Interviewer: The target is a nuclear transport factor 2 family protein from Flavobacterium.
Target sequence: MKRIVTVMILCFFVGSLQAQKQEKEKIKTTIIQFFEAFHTKDTAQLKTFCHPKMLMQSIAEKPTTATVTGDGVASFMKSIASIPAGMAFKEELKGFNVQVNGAMAHAWTPYVFSVNGKVSHTGINAFTFVKNADTWQIVHLIDTRKK
Starting binder sequence: MKELKKKVEKLVKKAEDENSEEAKEELQELIKEVEKSNDDNGEEKEELLFKAYQVFPRLYFPAF

Folding the sequences together gives this model.
């Protein structure tokens, strides 16, 4: 009886660790697929990753202060649709640091952004996700942009 | 080439605070002008194109 209870407790523990790992892998996959859609200008696919209330922000660092600009999903999609054919761009992610707590997740992703094969800038994305049914949607994104 | 440099620098400053459709159109025309410019020093033309390309993500994307 004592050994059966010990095995059941260990199976619960392993199952919980595996579920947490699976959610972190879902977040990483979501981010990869988001940027794949971004790089191909696929606005229909991009919308599937975005929560309706998603806020996108960027931090601009100045000598004594930092300013924040922001916009929503509709403006982002409209901008992508207006990109000239000769403008190729790529955000290369340099890592993923993912934390999951129930229906919330956060991802810290350093990046390098290139335009037409040349590095434009670097930075870090901070993503916040909310889980809706079986999918993760981005509800907030804020980044830094460094030359 | 001095006039193109001024236009690029002006657009860089404009892009810090603005992502208007007018600024996007200005960027597109400016890239075309730089590409068509006759420059005896190809390094100066390349540098100017690079500066214009750095404006692109600021105008088009609220982040990244």
């Amino acid at each position: 009886m004592k050994r059966i209870v010990t095995v059941m407790i260990l199976c619960f523990f392993v199952g919980s660790l595996q579920a947490q790992k699976q959610e972190k892998e879902k977040i990483k996959t979501t981010i990869i697929q988001f940027f794949e859609a971004f790089h191909t200008k696929d606005t229909a696919q991009l919308k599937t990753f975005c929560h309706p209330k998603m806020l996108m922000q960027s931090i601009a660092e100045k000598p004594t202060t930092a300013t924040v600009t922001g916009d929503g999903v509709a403006s982002f999609m409209k901008s992508i649709a207006s990109i000239p054919a000769g403008m190729a761009f790529k955000e290369e992610l340099k890592g993923f640091n993912v934390q999951v707590n129930g229906a919330m997740a956060h991802a810290w992703t350093p990046y390098v952004f290139s335009v037409n094969g040349k590095v434009s800038h670097t930075g870090i994305n901070a993503f916040t996700f909310v889980k809706n049914a079986d999918t993760w949607q981005i509800v907030h994104l804020i980044d830094t942009r460094k030359k | 080439m001095k006039e193109l440099k001024k236009k690029v620098e002006k657009l860089v400053k404009k892009a810090e605070d603005e992502n208007s459709e007018e600024a996007k159109e200005e960027l597109q025309e400016l890239i075309k002008e730089v590409e068509k410019s006759n420059d005896d020093n190809g390094e100066e033309k390349e540098e100017l194109l690079f500066k214009a390309y750095q404006v692109f993500p600021r105008l088009y994307f609220p982040a990244f």
Every contact and outcome here is a structure prediction model's reading of the interface, not something measured in a lab. Start with F61L. What does the binder's Phe61 do?

Designer: It sits in the C-terminal loop, against the target's Phe38, Phe76, Ile83, Phe89 and Phe113, while its backbone H-bonds to Arg145. The mutation is predicted to strengthen binding, so Leu61 joins the parent sequence. Leucine touches only Phe76 and Phe113 and keeps the backbone bond. Fewer contacts don't explain a gain; perhaps a smaller greasy side chain is simply less crowded there.

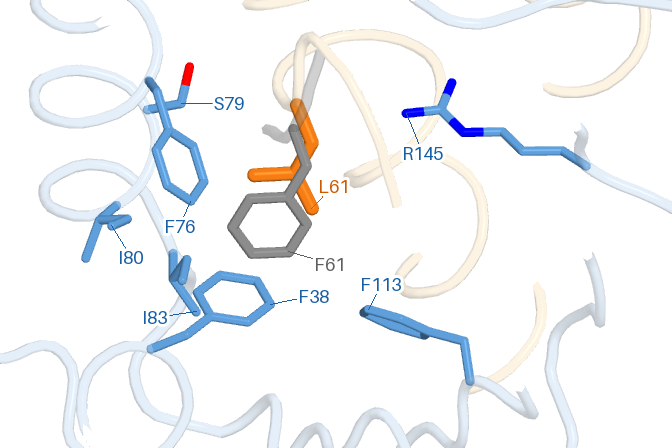
F61L, with the old side chain in gray, the new one in orange and the target's Phe38, Phe76, Ser79, Ile80, Ile83, Phe113 and Arg145 in blue. In every panel, a dashed line is a polar contact in that particular model; the text counts only contacts that most of the models share.

Interviewer: Now Q28L, in the binder's second helix. What is at stake?

Designer: In the parent sequence, the side chain of Gln28 H-bonds to the backbone of the target's Ser82. Replacing it with leucine gives that up for a greasy surface. The mutation is predicted to be neutral, and the parent sequence keeps Gln28. Leu28 only grazes Ser82 and Pro84, so a lost polar contact may be roughly offset by a weak greasy one.

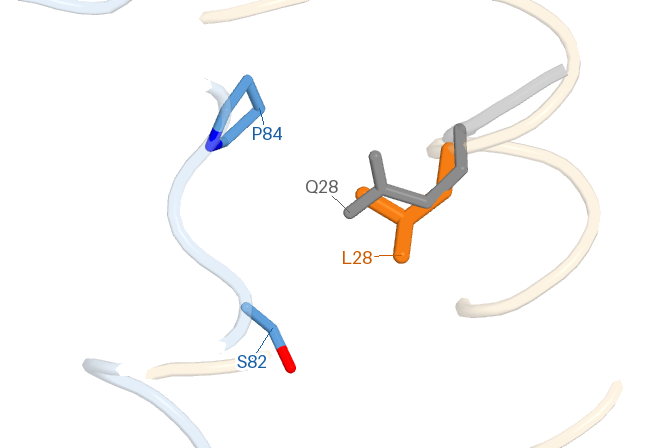
Q28L beside the target's Ser82 and Pro84.

Interviewer: What about P62D, back in the loop?

Designer: Pro62 rests on the target's Met56 and Phe76, and its backbone pairs with that of Ser58. Aspartate brings a negative charge to this spot. Predicted affinity hardly moves, and Pro62 stays. Asp62 turns to Gln57, Thr69 and Gly70 and H-bonds to Thr69. That new polar contact probably makes up for the greasy ones it replaces.

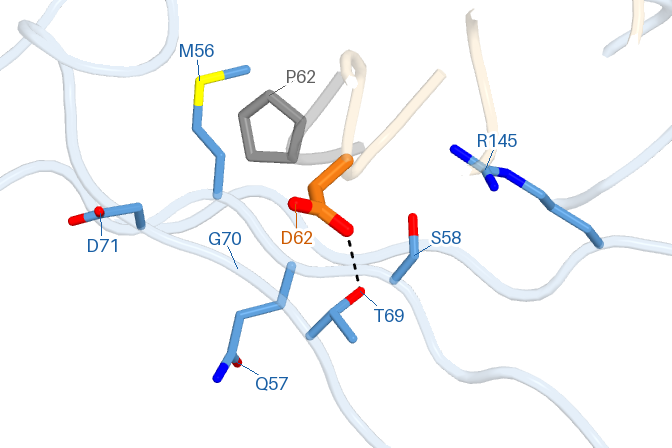
P62D, with the target's Met56, Gln57, Ser58, Thr69, Gly70, Asp71 and Arg145.

Interviewer: E16Q removes a charge from the first helix. Does Glu16 touch much?

Designer: Very little: it just reaches the target's Lys62. Yet the mutation is predicted to be strongly deleterious, and the parent sequence keeps Glu16. The model doesn't settle on a reliable binding pose for this mutant, so there are no new contacts to interpret. Glutamine lacks the negative charge that could attract Lys62, but so slight a contact doesn't explain so large a drop.

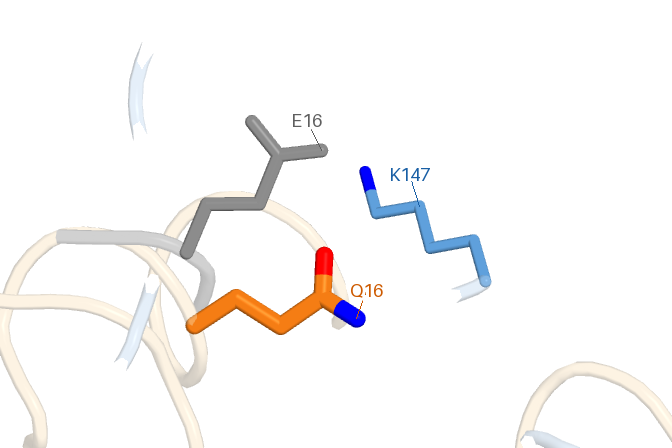
E16Q, laid onto the pose of the earlier design, near the target's Lys147.

Interviewer: Return to position 28, this time with an aromatic ring: Q28F.

Designer: The starting point is the same, a side-chain H-bond from Gln28 to the backbone of the target's Ser82. Here the mutant is predicted to weaken binding, so glutamine remains. Phe28 does lie against Ser82 and Pro84, but the binder's Tyr60 loses its contact with Ser82 and Asp17 loses a salt bridge with Lys62. The bulky ring may be disturbing its neighbors.

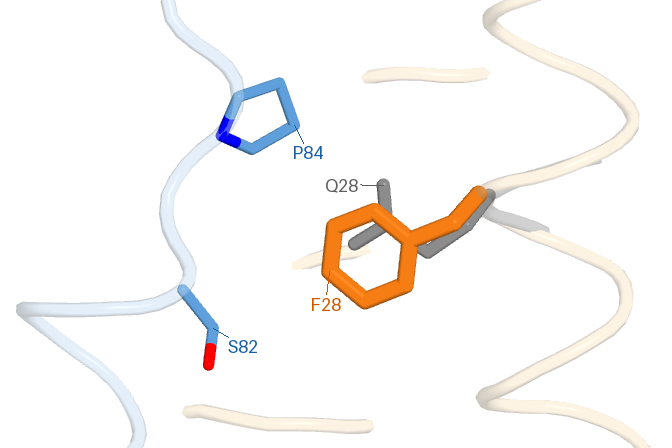
Q28F against the target's Ser82 and Pro84.

Interviewer: Next, P57I in the third helix. What does the proline contribute?

Designer: Pro57 touches the target's Met87, Phe113 and His121, and its backbone H-bonds to Arg145. Isoleucine is also greasy, but bulkier. Predicted affinity rises, and the parent sequence now carries both Leu61 and Ile57. Ile57 has the same listed partners and the same backbone bond, so the contacts don't account for the gain. A fuller greasy side chain beside Met87 and Phe113 is one possible reason.

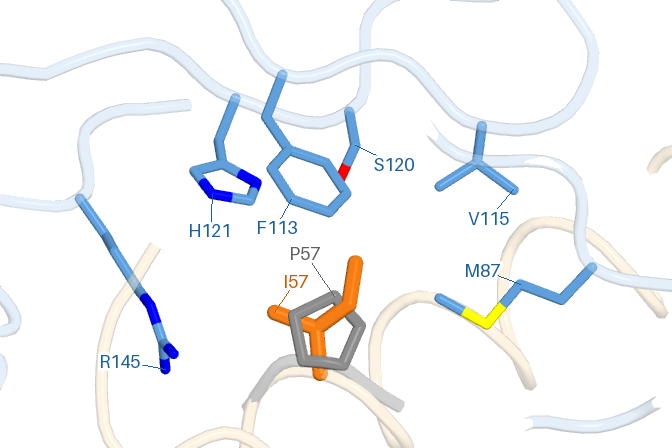
P57I, with the target's Met87, Phe113, Val115, Ser120, His121 and Arg145.

Interviewer: A63G strips a side chain down to nothing. What does Ala63 hold?

Designer: Its small side chain meets the target's Leu141, and its backbone H-bonds to Arg145. The mutation is predicted to be harmless, without improving anything, so alanine stays. Gly63 loses both of those contacts, but its backbone now H-bonds to Gln57 and Ser58. The new backbone bonds plausibly balance what is lost.

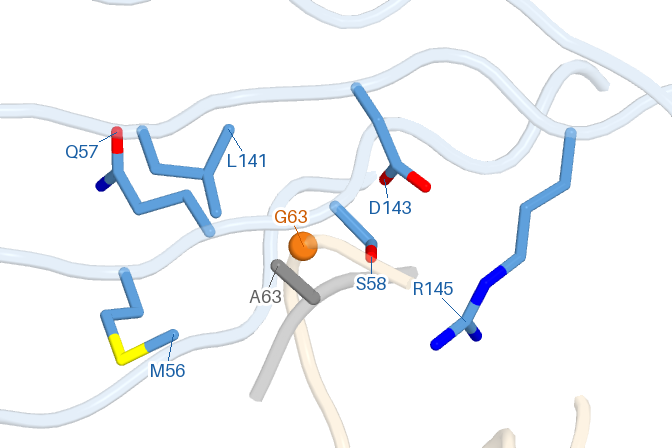
A63G, with the target's Met56, Gln57, Ser58, Leu141, Asp143 and Arg145.

Interviewer: Q28L again, now that the parent sequence has Ile57. Is the situation different?

Designer: Yes, because Gln28 no longer has a steady contact with the target, so leucine has little to displace. Even so, this mutant is predicted to weaken binding, and Gln28 is kept. Leu28 gains Pro84, while elsewhere the binder's Phe56 loses Ser82 and Met87, and Asp17 loses its salt bridge with Lys62. Those losses may outweigh one small greasy contact.

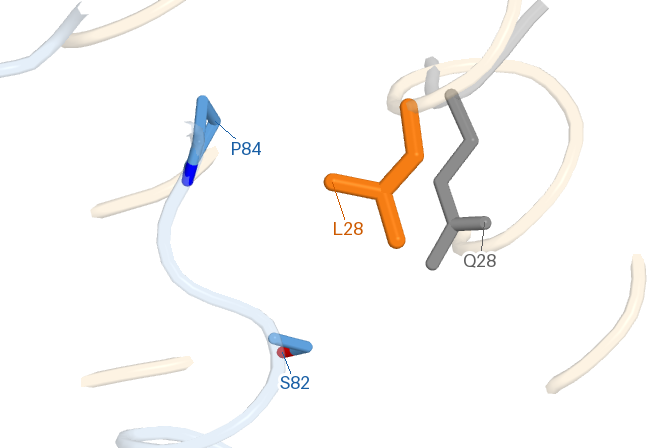
Q28L in the parent sequence with Ile57, beside the target's Ser82 and Pro84.

Interviewer: Y60F removes just a hydroxyl group. Where is Tyr60?

Designer: In the third helix, lying against the target's Ser79 and Ser82, with its backbone H-bonded to Ser79. The model sees no meaningful change, so the mutation is predicted to be neutral and tyrosine stays. Phe60 keeps the backbone bond and the contact with Ser82. The hydroxyl makes no listed H-bond to the target, which fits its being dispensable.

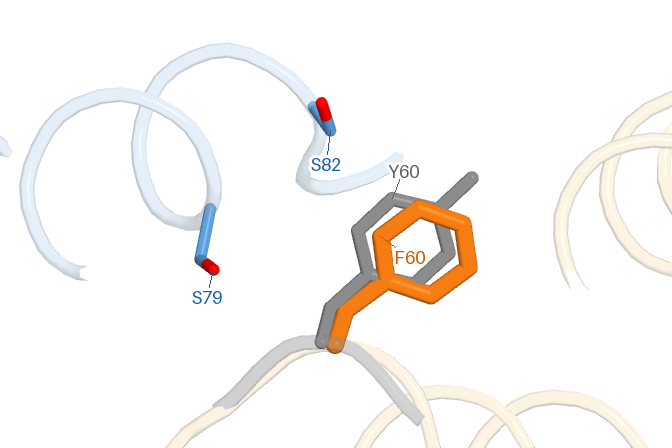
Y60F beside the target's Ser79 and Ser82.

Interviewer: Q54E adds a negative charge. What is glutamine doing there?

Designer: The side chain of Gln54 H-bonds to the target's Ser120, both to its backbone and to its side chain. With glutamate, predicted affinity stays level, and the parent sequence is unchanged. Glu54 keeps an H-bond to Ser120 and forms a salt bridge with Lys147. Opposite charges suit each other, and that probably compensates for the H-bond to the backbone.

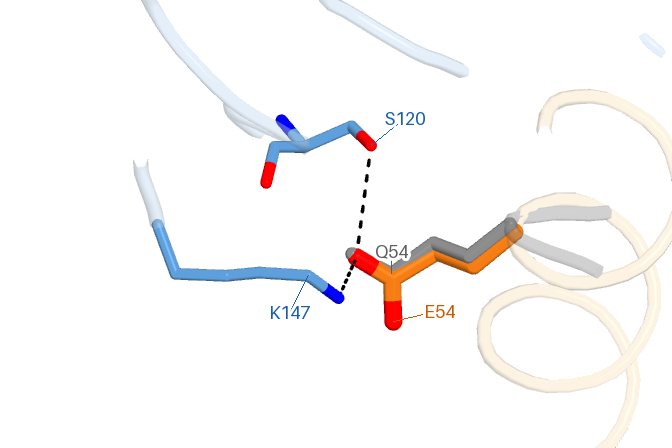
Q54E with the target's Ser120 and Lys147.

Interviewer: D17N goes the other way, removing a charge from the first helix.

Designer: Asp17 forms a salt bridge with the target's Lys62, and asparagine cannot. The mutation is predicted to be harmless all the same, though no better, so Asp17 stays. Asn17 merely brushes Lys62. This salt bridge seems to add little, perhaps because it stands apart from the greasy core of the interface.

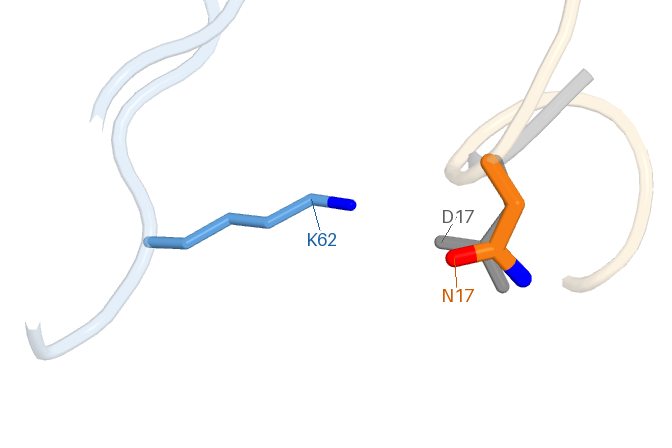
D17N beside the target's Lys62.

Interviewer: F64M changes the binder's final residue. How embedded is Phe64?

Designer: Deeply. It touches the target's Phe34, Phe35, Phe38, Met56, Phe76, Glu91, Phe113 and Leu141, and its backbone H-bonds to His121, Asp143 and Arg145. Despite that, the mutant is predicted to bind about as well as the parent sequence, which keeps phenylalanine. Met64 stays against Phe34, Phe35, Phe38 and Phe76, with backbone bonds to Tyr111 and His121. A long, greasy side chain apparently suits this aromatic pocket even without a ring.

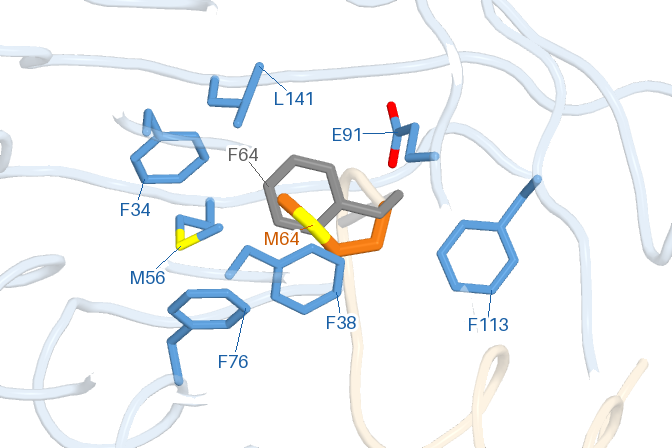
F64M among the target's Phe34, Phe38, Met56, Phe76, Glu91, Phe113 and Leu141.

Interviewer: F56L swaps another ring for leucine. What surrounds Phe56?

Designer: The target's Ser82, Ile83, Pro84 and Met87, all facing the third helix. The mutation is predicted to be severely harmful, and Phe56 is retained. Leu56 keeps only Met87. Leucine is greasy too, so the likely problem is size: it is too small to cover the surface that the ring covers.

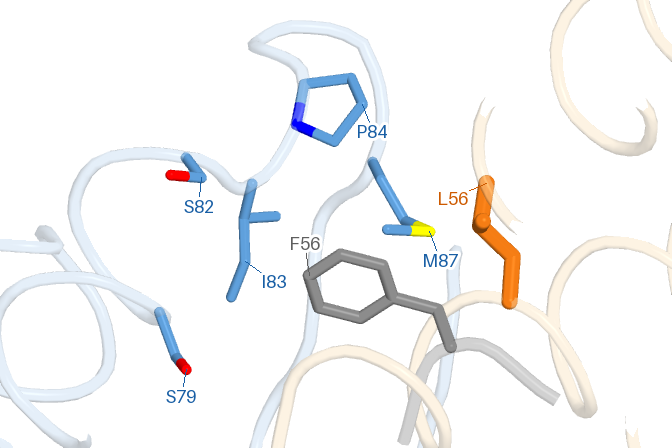
F56L with the target's Ser79, Ser82, Ile83, Pro84 and Met87.

Interviewer: L61T revisits a position that has already changed. What does Leu61 do now?

Designer: Its one listed contact is the backbone H-bond to the target's Arg145, though greasy residues such as Phe38 and Ile83 are nearby. Threonine brings a large predicted loss of affinity, so leucine stays. Thr61 keeps the backbone bond, which therefore isn't enough by itself. The binder's Pro62 also loses Met56 and Phe76. A smaller, more polar side chain probably suits these greasy surroundings poorly.

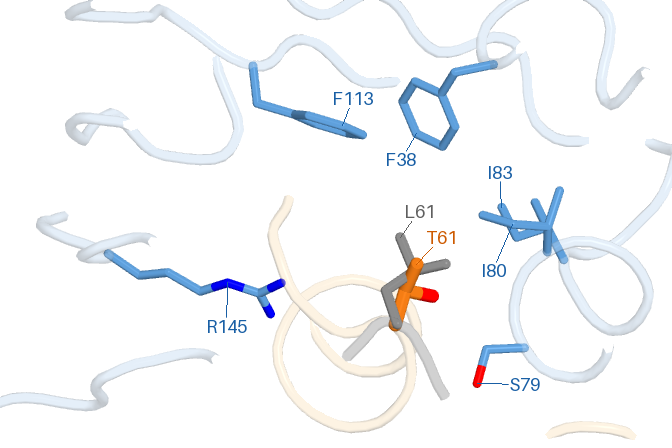
L61T with the target's Phe38, Ser79, Ile80, Ile83, Phe113 and Arg145.

Interviewer: R58E reverses a charge. Does Arg58 do any work?

Designer: Hardly any; it just reaches the target's Ala60 and Arg145, and Arg145 has the same positive charge. The mutant is predicted to be neither better nor worse, and Arg58 stays. Glu58 forms a salt bridge with Lys147, but Asp17 loses the one with Lys62, and Ala63 loses its backbone bond to Arg145. Those shifts may cancel out.

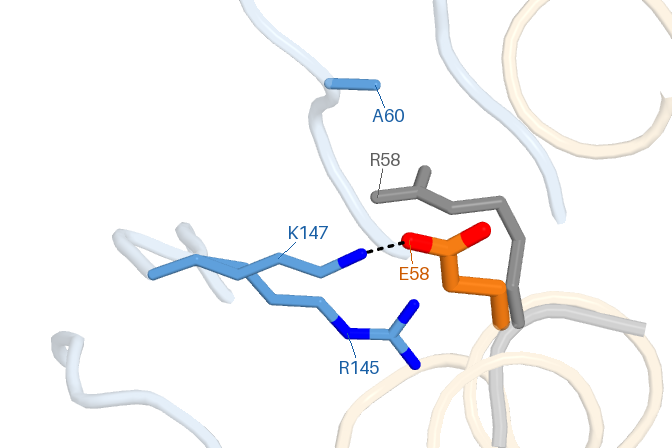
R58E with the target's Ala60, Arg145 and Lys147.

Interviewer: F50R puts a positive charge at the start of the third helix. What does Phe50 cover?

Designer: The target's Val115, Lys118, Val119 and Ser120. Arginine is predicted to weaken binding, and phenylalanine is kept. Arg50 touches only Lys118, another positive residue, and contact with both valines is gone. Like charges repel, and the greasy patch is left uncovered, so both may contribute.

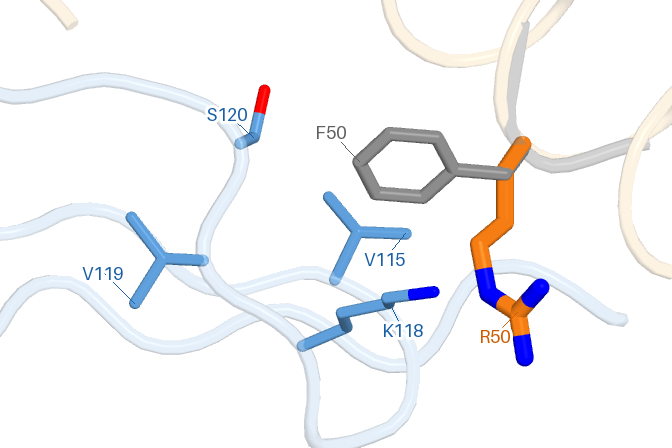
F50R with the target's Val115, Lys118, Val119 and Ser120.

Interviewer: I57H tests the isoleucine that came in earlier.

Designer: Ile57 touches the target's Met87, Phe113 and His121, and its backbone H-bonds to Arg145. With histidine, predicted affinity falls, so isoleucine remains. His57 still meets Phe113 and His121 and now touches Arg145, but it loses Met87 and the backbone bond. A more polar ring is probably a poorer match for this largely greasy spot.

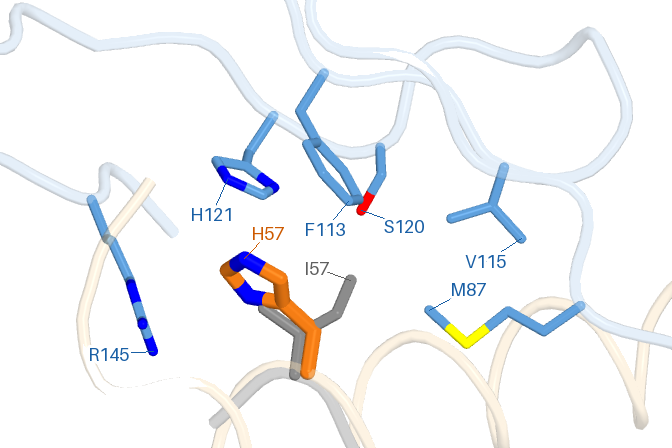
I57H with the target's Met87, Phe113, Val115, Ser120, His121 and Arg145.

Interviewer: And Y53W, a larger aromatic in the third helix?

Designer: Tyr53 lies against the target's Pro84, Gly86, Met87 and Val115. Tryptophan is predicted to be highly deleterious, and the parent sequence keeps tyrosine. Trp53 reaches Ser79, Ser82, Ile83, Pro84 and Met87, but the whole binder shifts, and Phe50 loses Val115 and Lys118. The larger ring system probably doesn't fit without moving the helix.

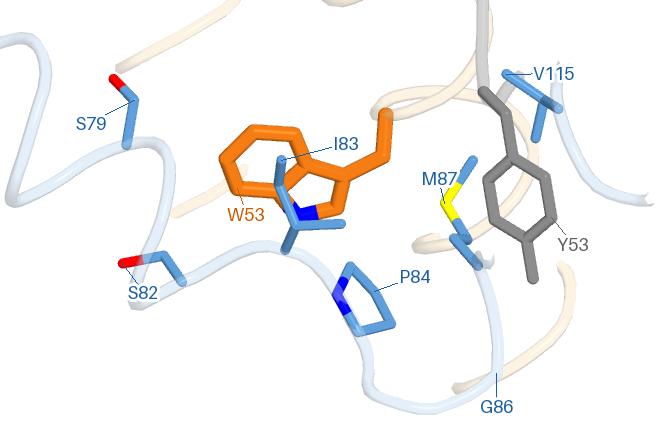
Y53W with the target's Ser79, Ser82, Ile83, Pro84, Gly86, Met87 and Val115.

Interviewer: Which sequence comes out best overall?

Designer: The one with F61L/P57I, which is predicted to bind far more strongly than the starting design.
Best binder sequence: MKELKKKVEKLVKKAEDENSEEAKEELQELIKEVEKSNDDNGEEKEELLFKAYQVFIRLYLPAF

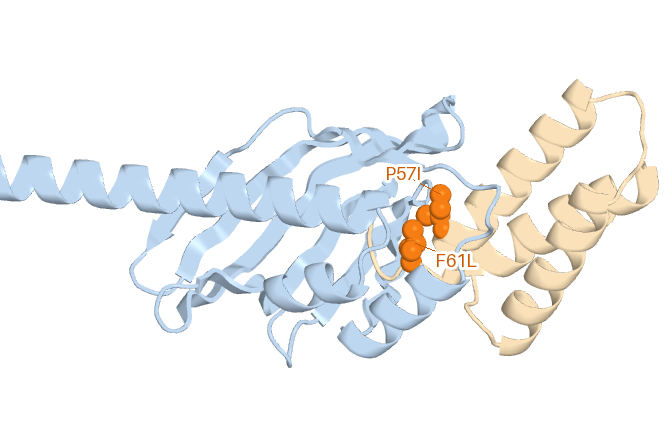
The whole complex, with the target in pale blue, the binder in pale orange and the side chains that differ from the start, Ile57 and Leu61, as orange spheres.

Interviewer: So what does this target want from a binder?

Designer: The predictions favor a greasy third helix and C-terminal loop. Position 56 wants a full aromatic ring over Ile83, Pro84 and Met87. Position 53 favors tyrosine over the larger tryptophan, and position 50 a greasy ring over Val115 and Val119, not a positive charge beside Lys118. Position 57 favors isoleucine over proline or histidine. Position 61 favors leucine: phenylalanine is predicted to be worse, and threonine much worse. Position 64 needs a long greasy side chain, either phenylalanine or methionine.

Interviewer: And where is there freedom?

Designer: Positions 54, 58, 60, 62 and 63 each tolerate the one change tried, as does 17, where losing a salt bridge costs nothing noticeable. At position 28, glutamine is the safer choice: phenylalanine is predicted to weaken binding, and leucine is neutral in one parent sequence and harmful in the next. Glu16 is best left alone, though the contacts don't show why. Avoid small or polar side chains in the greasy core, and oversized ones where the helix lies close. Extra salt bridges to Lys62 or Lys147 bring no predicted gain here.